# Fitting a nanobody to a DUF2200 protein

How does a binder grip a surface where oily side chains lie among lysines? Nonpolar groups gain from being buried, while charged groups resist losing their water unless they find a partner. This is the problem posed by a largely helical site on a DUF2200 domain-containing protein from Bullifex. Every structure and binding outcome here comes from a computer prediction, and none from an assay.

Target sequence: MDMEKLFNFKLSKIYPLLVAKAQKKNRSEEEVIACIIWLTGYDEEKIKNILLSDITYKDFFVNAPCMNEKRYLVKGSICGIKIEAIEDPIYKDIRILDKLIDDLAKGKSLEKLLP

Starting nanobody: QVQLQESGGGLVQAGGSLRLSCAASGSEVDLGVMGWYRQAPGKEREFVAGIDVFEITHYADSVKGRFTISRDNAKNTVYLQMNSLKPEDTAVYYCAVLLGLFASRRLSDPDEVNYWGQGTQVTVSS

Here is the predicted structure of the unmutated complex.
Amino acid sequence: MDMEKLFNFKLSKIYPLLVAKAQKKNRSEEEVIACIIWLTGYDEEKIKNILLSDITYKDFFVNAPCMNEKRYLVKGSICGIKIEAIEDPIYKDIRILDKLIDDLAKGKSLEKLLP
Amino acid sequence: QVQLQESGGGLVQAGGSLRLSCAASGSEVDLGVMGWYRQAPGKEREFVAGIDVFEITHYADSVKGRFTISRDNAKNTVYLQMNSLKPEDTAVYYCAVLLGLFASRRLSDPDEVNYWGQGTQVTVSS
């Protein structure tokens, strides 16, 4: 995996992909935003303003107001990679968000996803 | 908002080669996993090959070693080089886009595909 390429994607290009994954399985954009709020501490208005900017995916996580300490309860594999084994903290947070949206798309309730 | 146009299909003798092309247009194609699926008469549509924006490739077991997927990100075009073709490869081949950076198990499920091309016929005669 080329982490530099991943880190430099603009959030504004990534976010629609997360929403599309969820919406394909009849989950809402509001539920995706709820996952992001839980993970990062950004509020909804801030997220919407950031999406109008050129912030990179890396800087989105670096500038997060309060990364949720419970995010390390997110376990499992994506693309054959165990999340708990990831050492780079930004790459780990990227994979945690992707896993949250994958589980949302698989039908998990927000209550179970976001303890 | 992604349009896909396949080309390069046709009739070929067993053991021969064909190269399929798929030109993609639209605002989301830069970040999608691109792939090829096929549907033989009387069969379900099945995964053939996929390639992500990092150029990591995936193949169905039935085509490994014979087919090669590649992509030209500057042209938003994906290619399928098909060598050592067999009559069992006869099918309509569909270009596909799956939105998202990571595709792994989603590739095996055609219902995960977000955009389909129109299809191009490949016929391999014995």

Residues are numbered sequentially along each chain, without an antibody numbering scheme. Each design is compared with the parent sequence, meaning the best one so far.

## F54S and L99E

The binder's F54, in CDR2, lies against target M1, K5, L6 and F9, while its L99, in CDR3, touches target L17. What impact do F54S and L99E together have on binding strength?

Prediction: Binding strength decreases sharply. The model cannot place this design with confidence. Both mutations put polar groups beside nonpolar ones, which probably costs hydrophobic contact, but their effects cannot be separated. The starting sequence remains the parent.

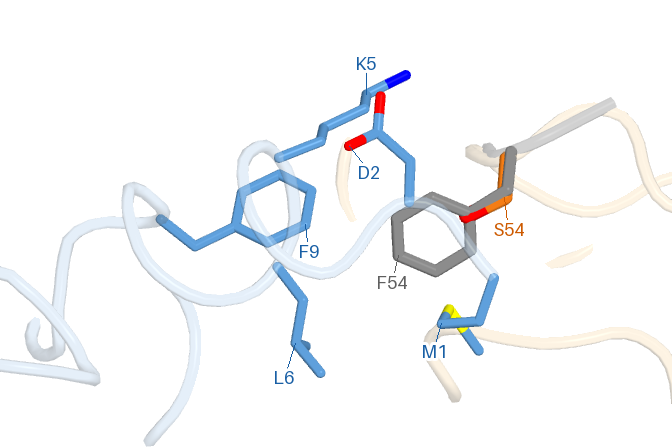
F54S, overlaid on the parent's pose near target M1, K5, L6 and F9, with the old side chain gray, the new one orange and target residues blue. Dashes in these pictures mark polar contacts in a single prediction; the text counts only contacts that most of the models share.

## E28L

The binder's E28, in CDR1, has no lasting contact with the target. Does the E28L variant hold on as well as before?

Prediction: No, it holds on far less well. No reliable pose emerges, and the contacts do not explain why. The parent keeps E28.

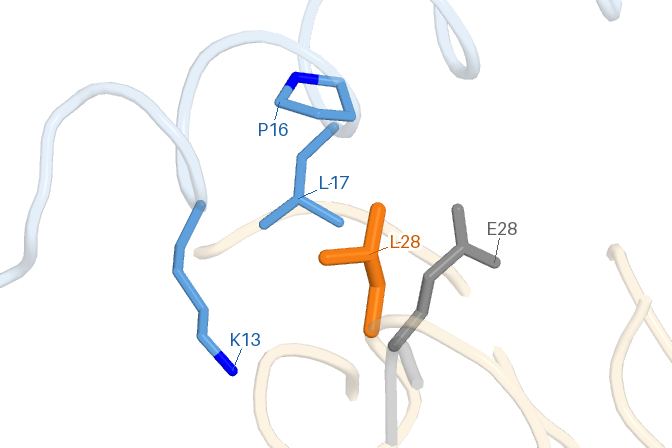
E28L with target K13, P16 and L17.

## L101Y

In the binder's CDR3, L101 rests on target F9 and I14. With L101Y, would the binder hold the target more firmly?

Prediction: No, much less firmly. The model finds no convincing placement. Tyrosine's rigid ring and hydroxyl may fit poorly in a nonpolar space that accommodates leucine. L101 stays.

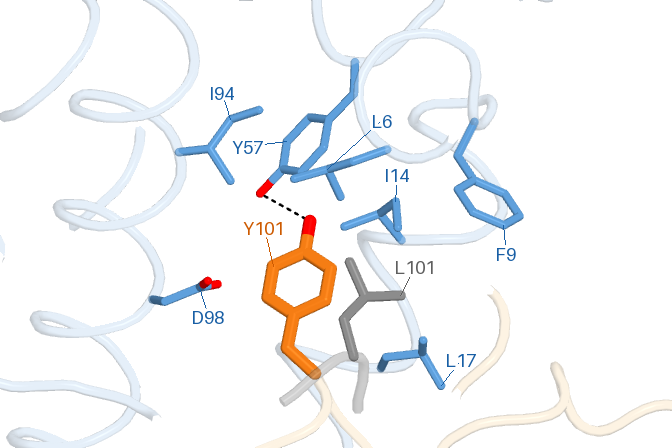
L101Y with target residues including F9, I14 and L17.

## G100S

The binder's G100, also in CDR3, only grazes target L17. How should we characterise the binding outcome of G100S?

Prediction: Greatly improved binding. Serine also just grazes L17, but binder L99 gains contact with target A20, and binder R106 with target K21. Serine permits fewer backbone conformations than glycine, so it may steady the loop in a useful shape. This design becomes the parent sequence.

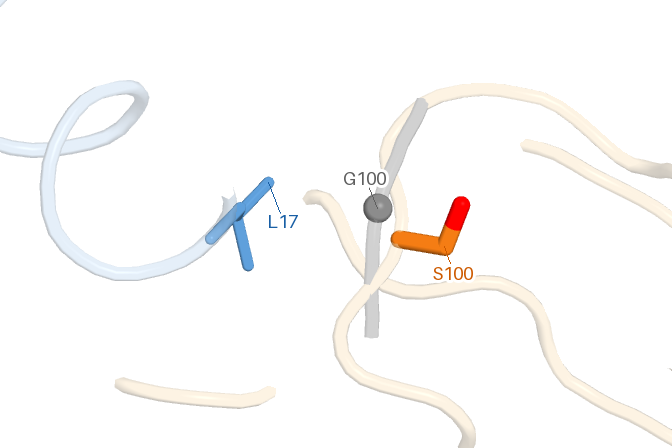
G100S beside target L17.

## S27A

The binder's S27, in CDR1, brushes target K13. How does S27A affect binding strength?

Prediction: Binding strength is essentially unaffected. Alanine makes no consistent contact, suggesting that the light touch on K13 contributes little. The mutation is not carried forward.

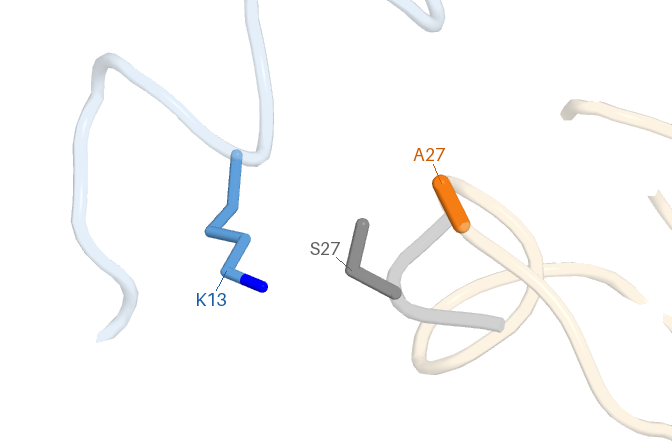
S27A near target K13.

## S104H and V113R

In the binder's CDR3, S104 sits against target C79, and V113 lightly touches target K24. Does a variant with S104H and V113R keep its hold?

Prediction: No, its hold is much weaker. The pose becomes uncertain. Histidine could crowd C79, and arginine could be repelled by the target's lysines, but either mutation or both may be responsible. Neither is kept.

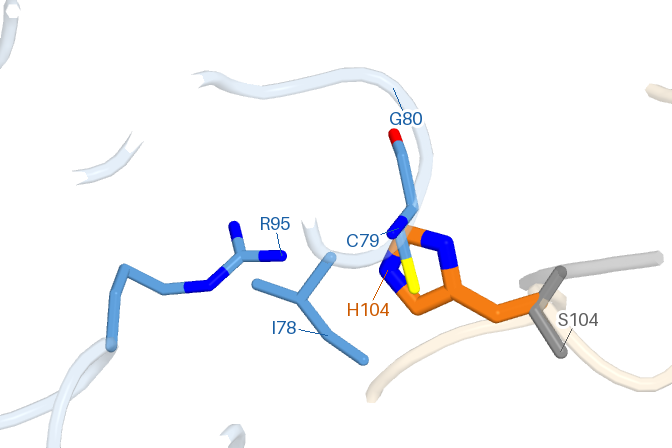
S104H, overlaid on the parent's pose near target I78, C79, G80 and R95.

## L31E

The binder's L31, in CDR1, nestles against target F9 and K13. Would L31E give a firmer grip?

Prediction: No, a far looser one. The model settles on no dependable pose. Although glutamate could in principle pair with lysine, this position probably needs nonpolar surface against F9 and the hydrocarbon stem of K13. L31 stays.

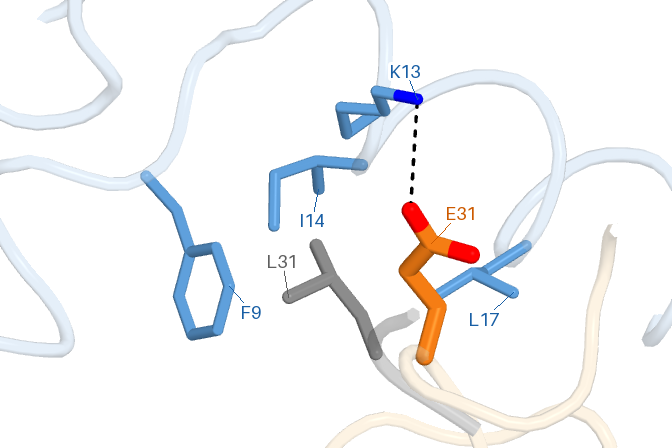
L31E with target F9, K13, I14 and L17.

## F102M

The binder's F102, in CDR3, reaches target M1, L6, C79, R95 and D98. What is the binding outcome of F102M?

Prediction: Severely impaired binding. No trustworthy pose is found. Methionine is hydrophobic too, but its flexible chain probably cannot replace the broad, flat face of a ring. The parent is unchanged.

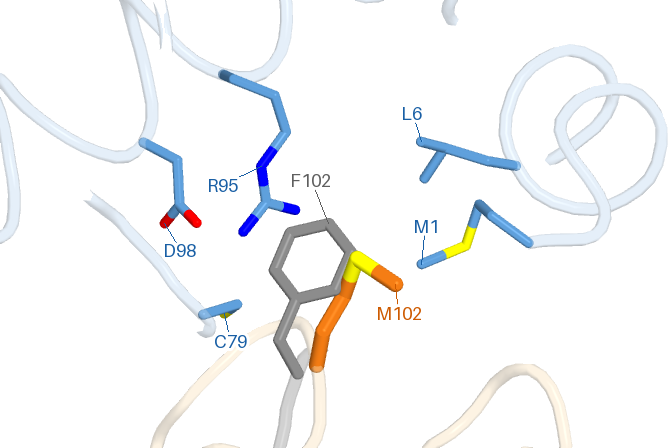
F102M with target M1, L6, C79, R95 and D98.

## F102N

The same phenylalanine has polar neighbours, target R95 and D98, alongside M1, L6 and C79. What does F102N do to binding strength?

Prediction: Binding strength falls steeply. Again the binder cannot be placed confidently. Asparagine offers hydrogen bonds but is small and polar, and together with methionine it suggests that this space favors an aromatic ring. F102 stays.

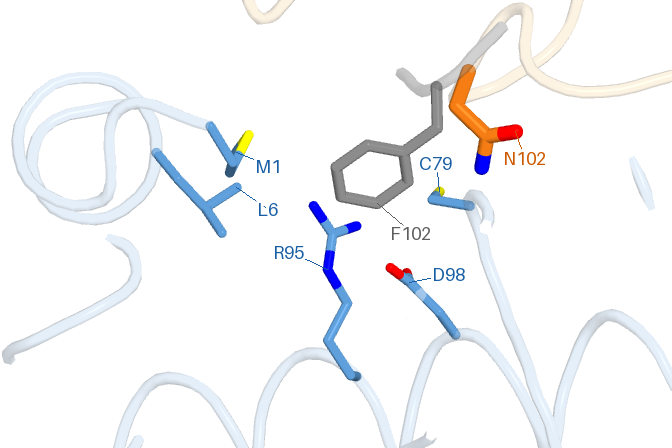
F102N with target M1, L6, C79, R95 and D98.

## L101V

In the current parent, binder L101 contacts target F9, I14 and L17. Does the L101V variant hold on just as well?

Prediction: No, it holds on much less well. Valine retains I14 and L17 but misses F9. Target M1 loses contact with binder F102 and gains it with binder I56. Since both the shorter valine and the larger tyrosine fare badly, leucine's particular size and shape seem to matter. L101 is retained.

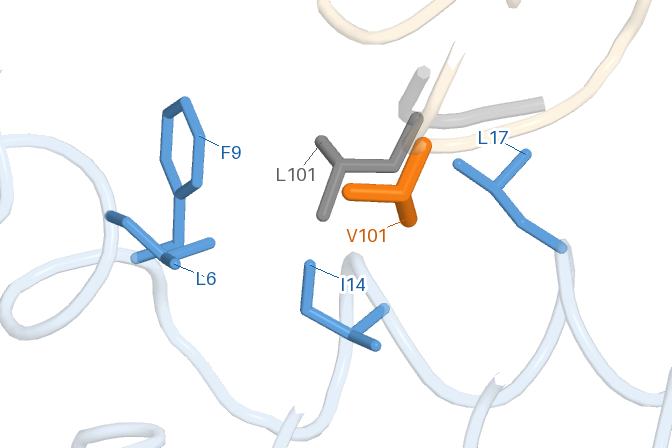
L101V with target L6, F9, I14 and L17.

## L31N

Back in CDR1, binder L31 still lies on target F9 and K13. Had it carried L31N, would the binder grip more firmly?

Prediction: No, far less firmly. Asparagine hydrogen bonds to the backbone of target K13 and touches K13 and L17, while binder L99 gains target K21. However, positions 31 and 101 both lose target F9, binder F54 loses target M1, and the backbone hydrogen bond between binder V53 and target K5 disappears. As with glutamate, a polar group seems a poor exchange for leucine's nonpolar packing. L31 stays.

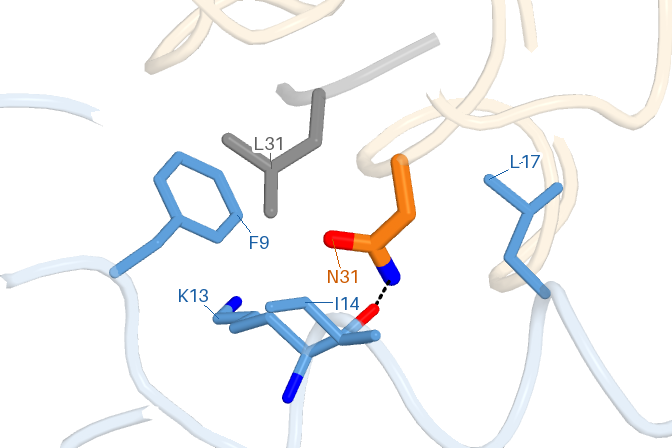
L31N with target F9, K13, I14 and L17.

## E28L alongside S100

Binder E28 still has no steady partner on the target, but the parent now carries G100S. How should we characterise E28L in this setting?

Prediction: Improved binding. Leucine settles against target P16, whose ring offers a nonpolar surface. The same mutation was strongly unfavorable in the starting sequence, and G100S is the only difference between the two backgrounds. Perhaps a steadier CDR3 supports a pose in which L28 can reach the proline. This design becomes the parent sequence.

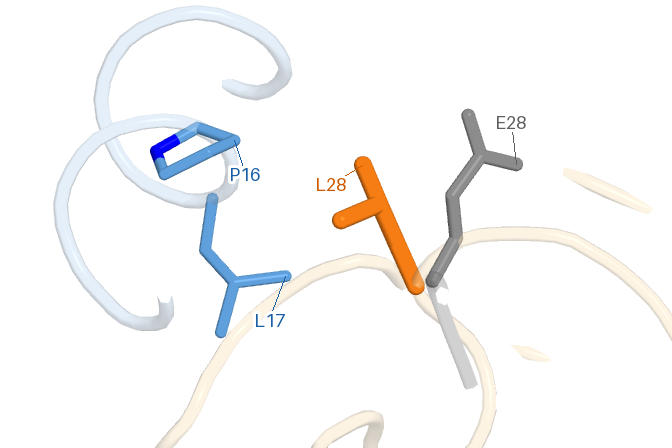
E28L with target P16 and L17.

## F54A and N114Q

Binder F54 covers target M1, K5, L6 and F9, and N114, in the binder's CDR3, skims target K24. What impact do F54A and N114Q have?

Prediction: Binding strength decreases greatly. Alanine only brushes M1, while glutamine skims K24 much as asparagine did. Binder L28 loses target P16, binder L99 loses target A20, and binder V53 loses its hydrogen bond to target K5. Removing the ring is the likelier cause, though the design does not isolate it. Neither mutation is kept.

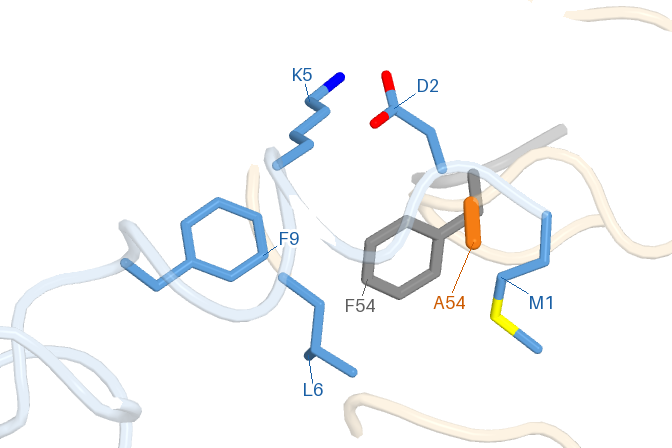
F54A with target M1, D2, K5, L6 and F9.

## F54M and F102Y

Binder F54 has those same partners, and binder F102 now contacts target M1, L6, I94, R95 and D98. With F54M and F102Y, does the binder hold on as well as before?

Prediction: No, it holds on less well. Methionine keeps only L6, and binder V53 again loses its hydrogen bond to target K5. Tyrosine lies against C79, R95 and D98 and hydrogen bonds to D98, but gives up M1, L6 and I94. Binder L31 gains target I14, and binder L101 gains target L17. These additions apparently fail to offset the thinner packing near the target's N-terminus, although neither mutation can be blamed alone. Both phenylalanines stay.

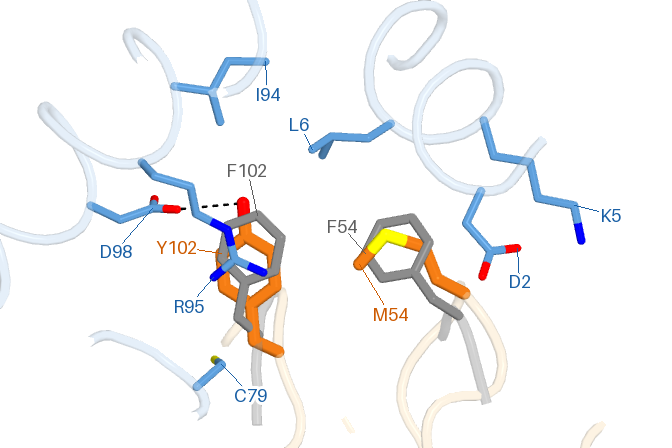
F54M and F102Y with target residues including K5, L6, C79, R95 and D98.

## G32S and E112D

The binder's G32, in CDR1, makes no persistent contact, while its E112, in CDR3, forms a salt bridge with target K25. Would G32S and E112D together tighten the grip?

Prediction: Yes, the binder holds more firmly. Serine lightly touches target L17, and the shorter aspartate pairs with target K106 instead of K25. Binder L28 gains target L17 and binder L99 gains target K21, while binder L31 loses L17 and binder L101 loses target F9. Binder R106 exchanges one like-charged neighbour, target K21, for another, target K99. A stiffer CDR1, the new salt bridge or both could explain the improvement. Both mutations enter the parent sequence.

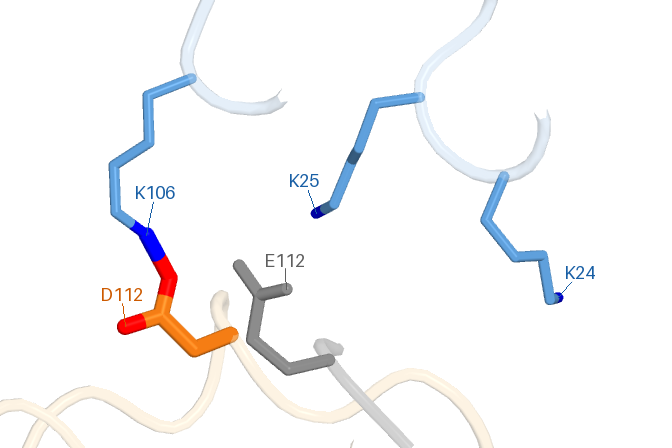
E112D with target K24, K25 and K106.

## V53D and L101W

The binder's V53, in CDR2, touches target F9 and makes a backbone hydrogen bond with target K5. Binder L101 rests on target I14 and L17. What is the binding outcome of V53D with L101W?

Prediction: Heavily impaired binding. The model offers no confident placement. Aspartate brings a charge beside F9, and tryptophan may be too bulky where tyrosine already fared badly. Their shares cannot be separated, and neither is kept.

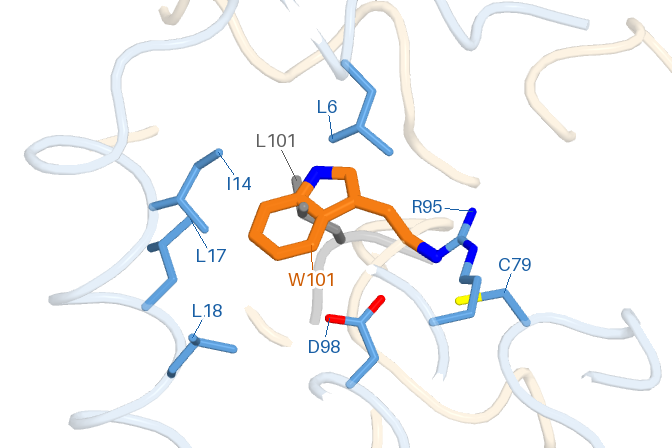
L101W with target residues including L6, I14, L17 and L18.

## What does this target want?

The best design carries E28L, G32S, G100S and E112D. Its interface is modelled with confidence, and its predicted binding is far better than that of the starting nanobody.

Final nanobody: QVQLQESGGGLVQAGGSLRLSCAASGSLVDLSVMGWYRQAPGKEREFVAGIDVFEITHYADSVKGRFTISRDNAKNTVYLQMNSLKPEDTAVYYCAVLLSLFASRRLSDPDDVNYWGQGTQVTVSS

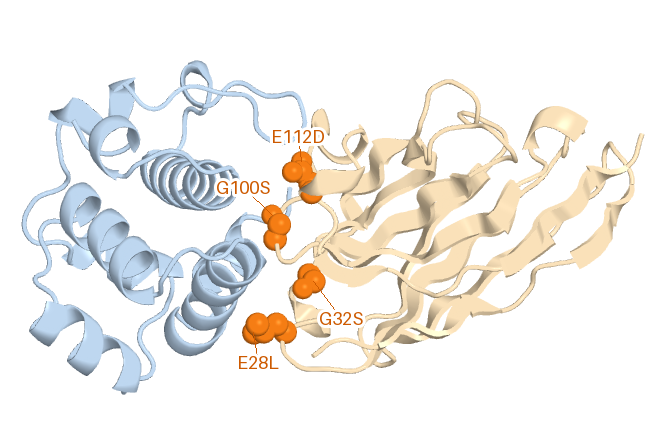
The whole final complex, with the target pale blue, the binder pale orange and side chains that differ from the start as orange spheres.

The predictions favor a hydrophobic centre with closely fitted side chains. Binder F54 covers target M1, K5, L6 and F9, and binder F102 spans target M1, L6, I94, R95 and D98. The evidence for phenylalanine is firmer at 102, because every change at 54 comes with a second mutation. Leucine is preferred at binder position 31, against target F9 and K13, and at 101, against target I14 and L17. Binder V53 and L99 extend this nonpolar surface, as does L28 on target P16 and L17, though its benefit appears only with S100 present.

Serine is favored over glycine at binder position 100, probably for loop shape. At the lysine-rich edge, the modelled interface uses an acidic binder residue, D112, against target K106, along with backbone hydrogen bonds from binder D111 and N114 to target K25 and K24. Binder R106 also pairs with target D102. The advantage of D112 is seen only together with S32.

The predictions argue against polar replacements at binder position 31, larger or smaller side chains at 101, and loss of the aromatic rings at 54 and 102. On this target, a new hydrogen bond is not expected to make up for lost hydrophobic packing.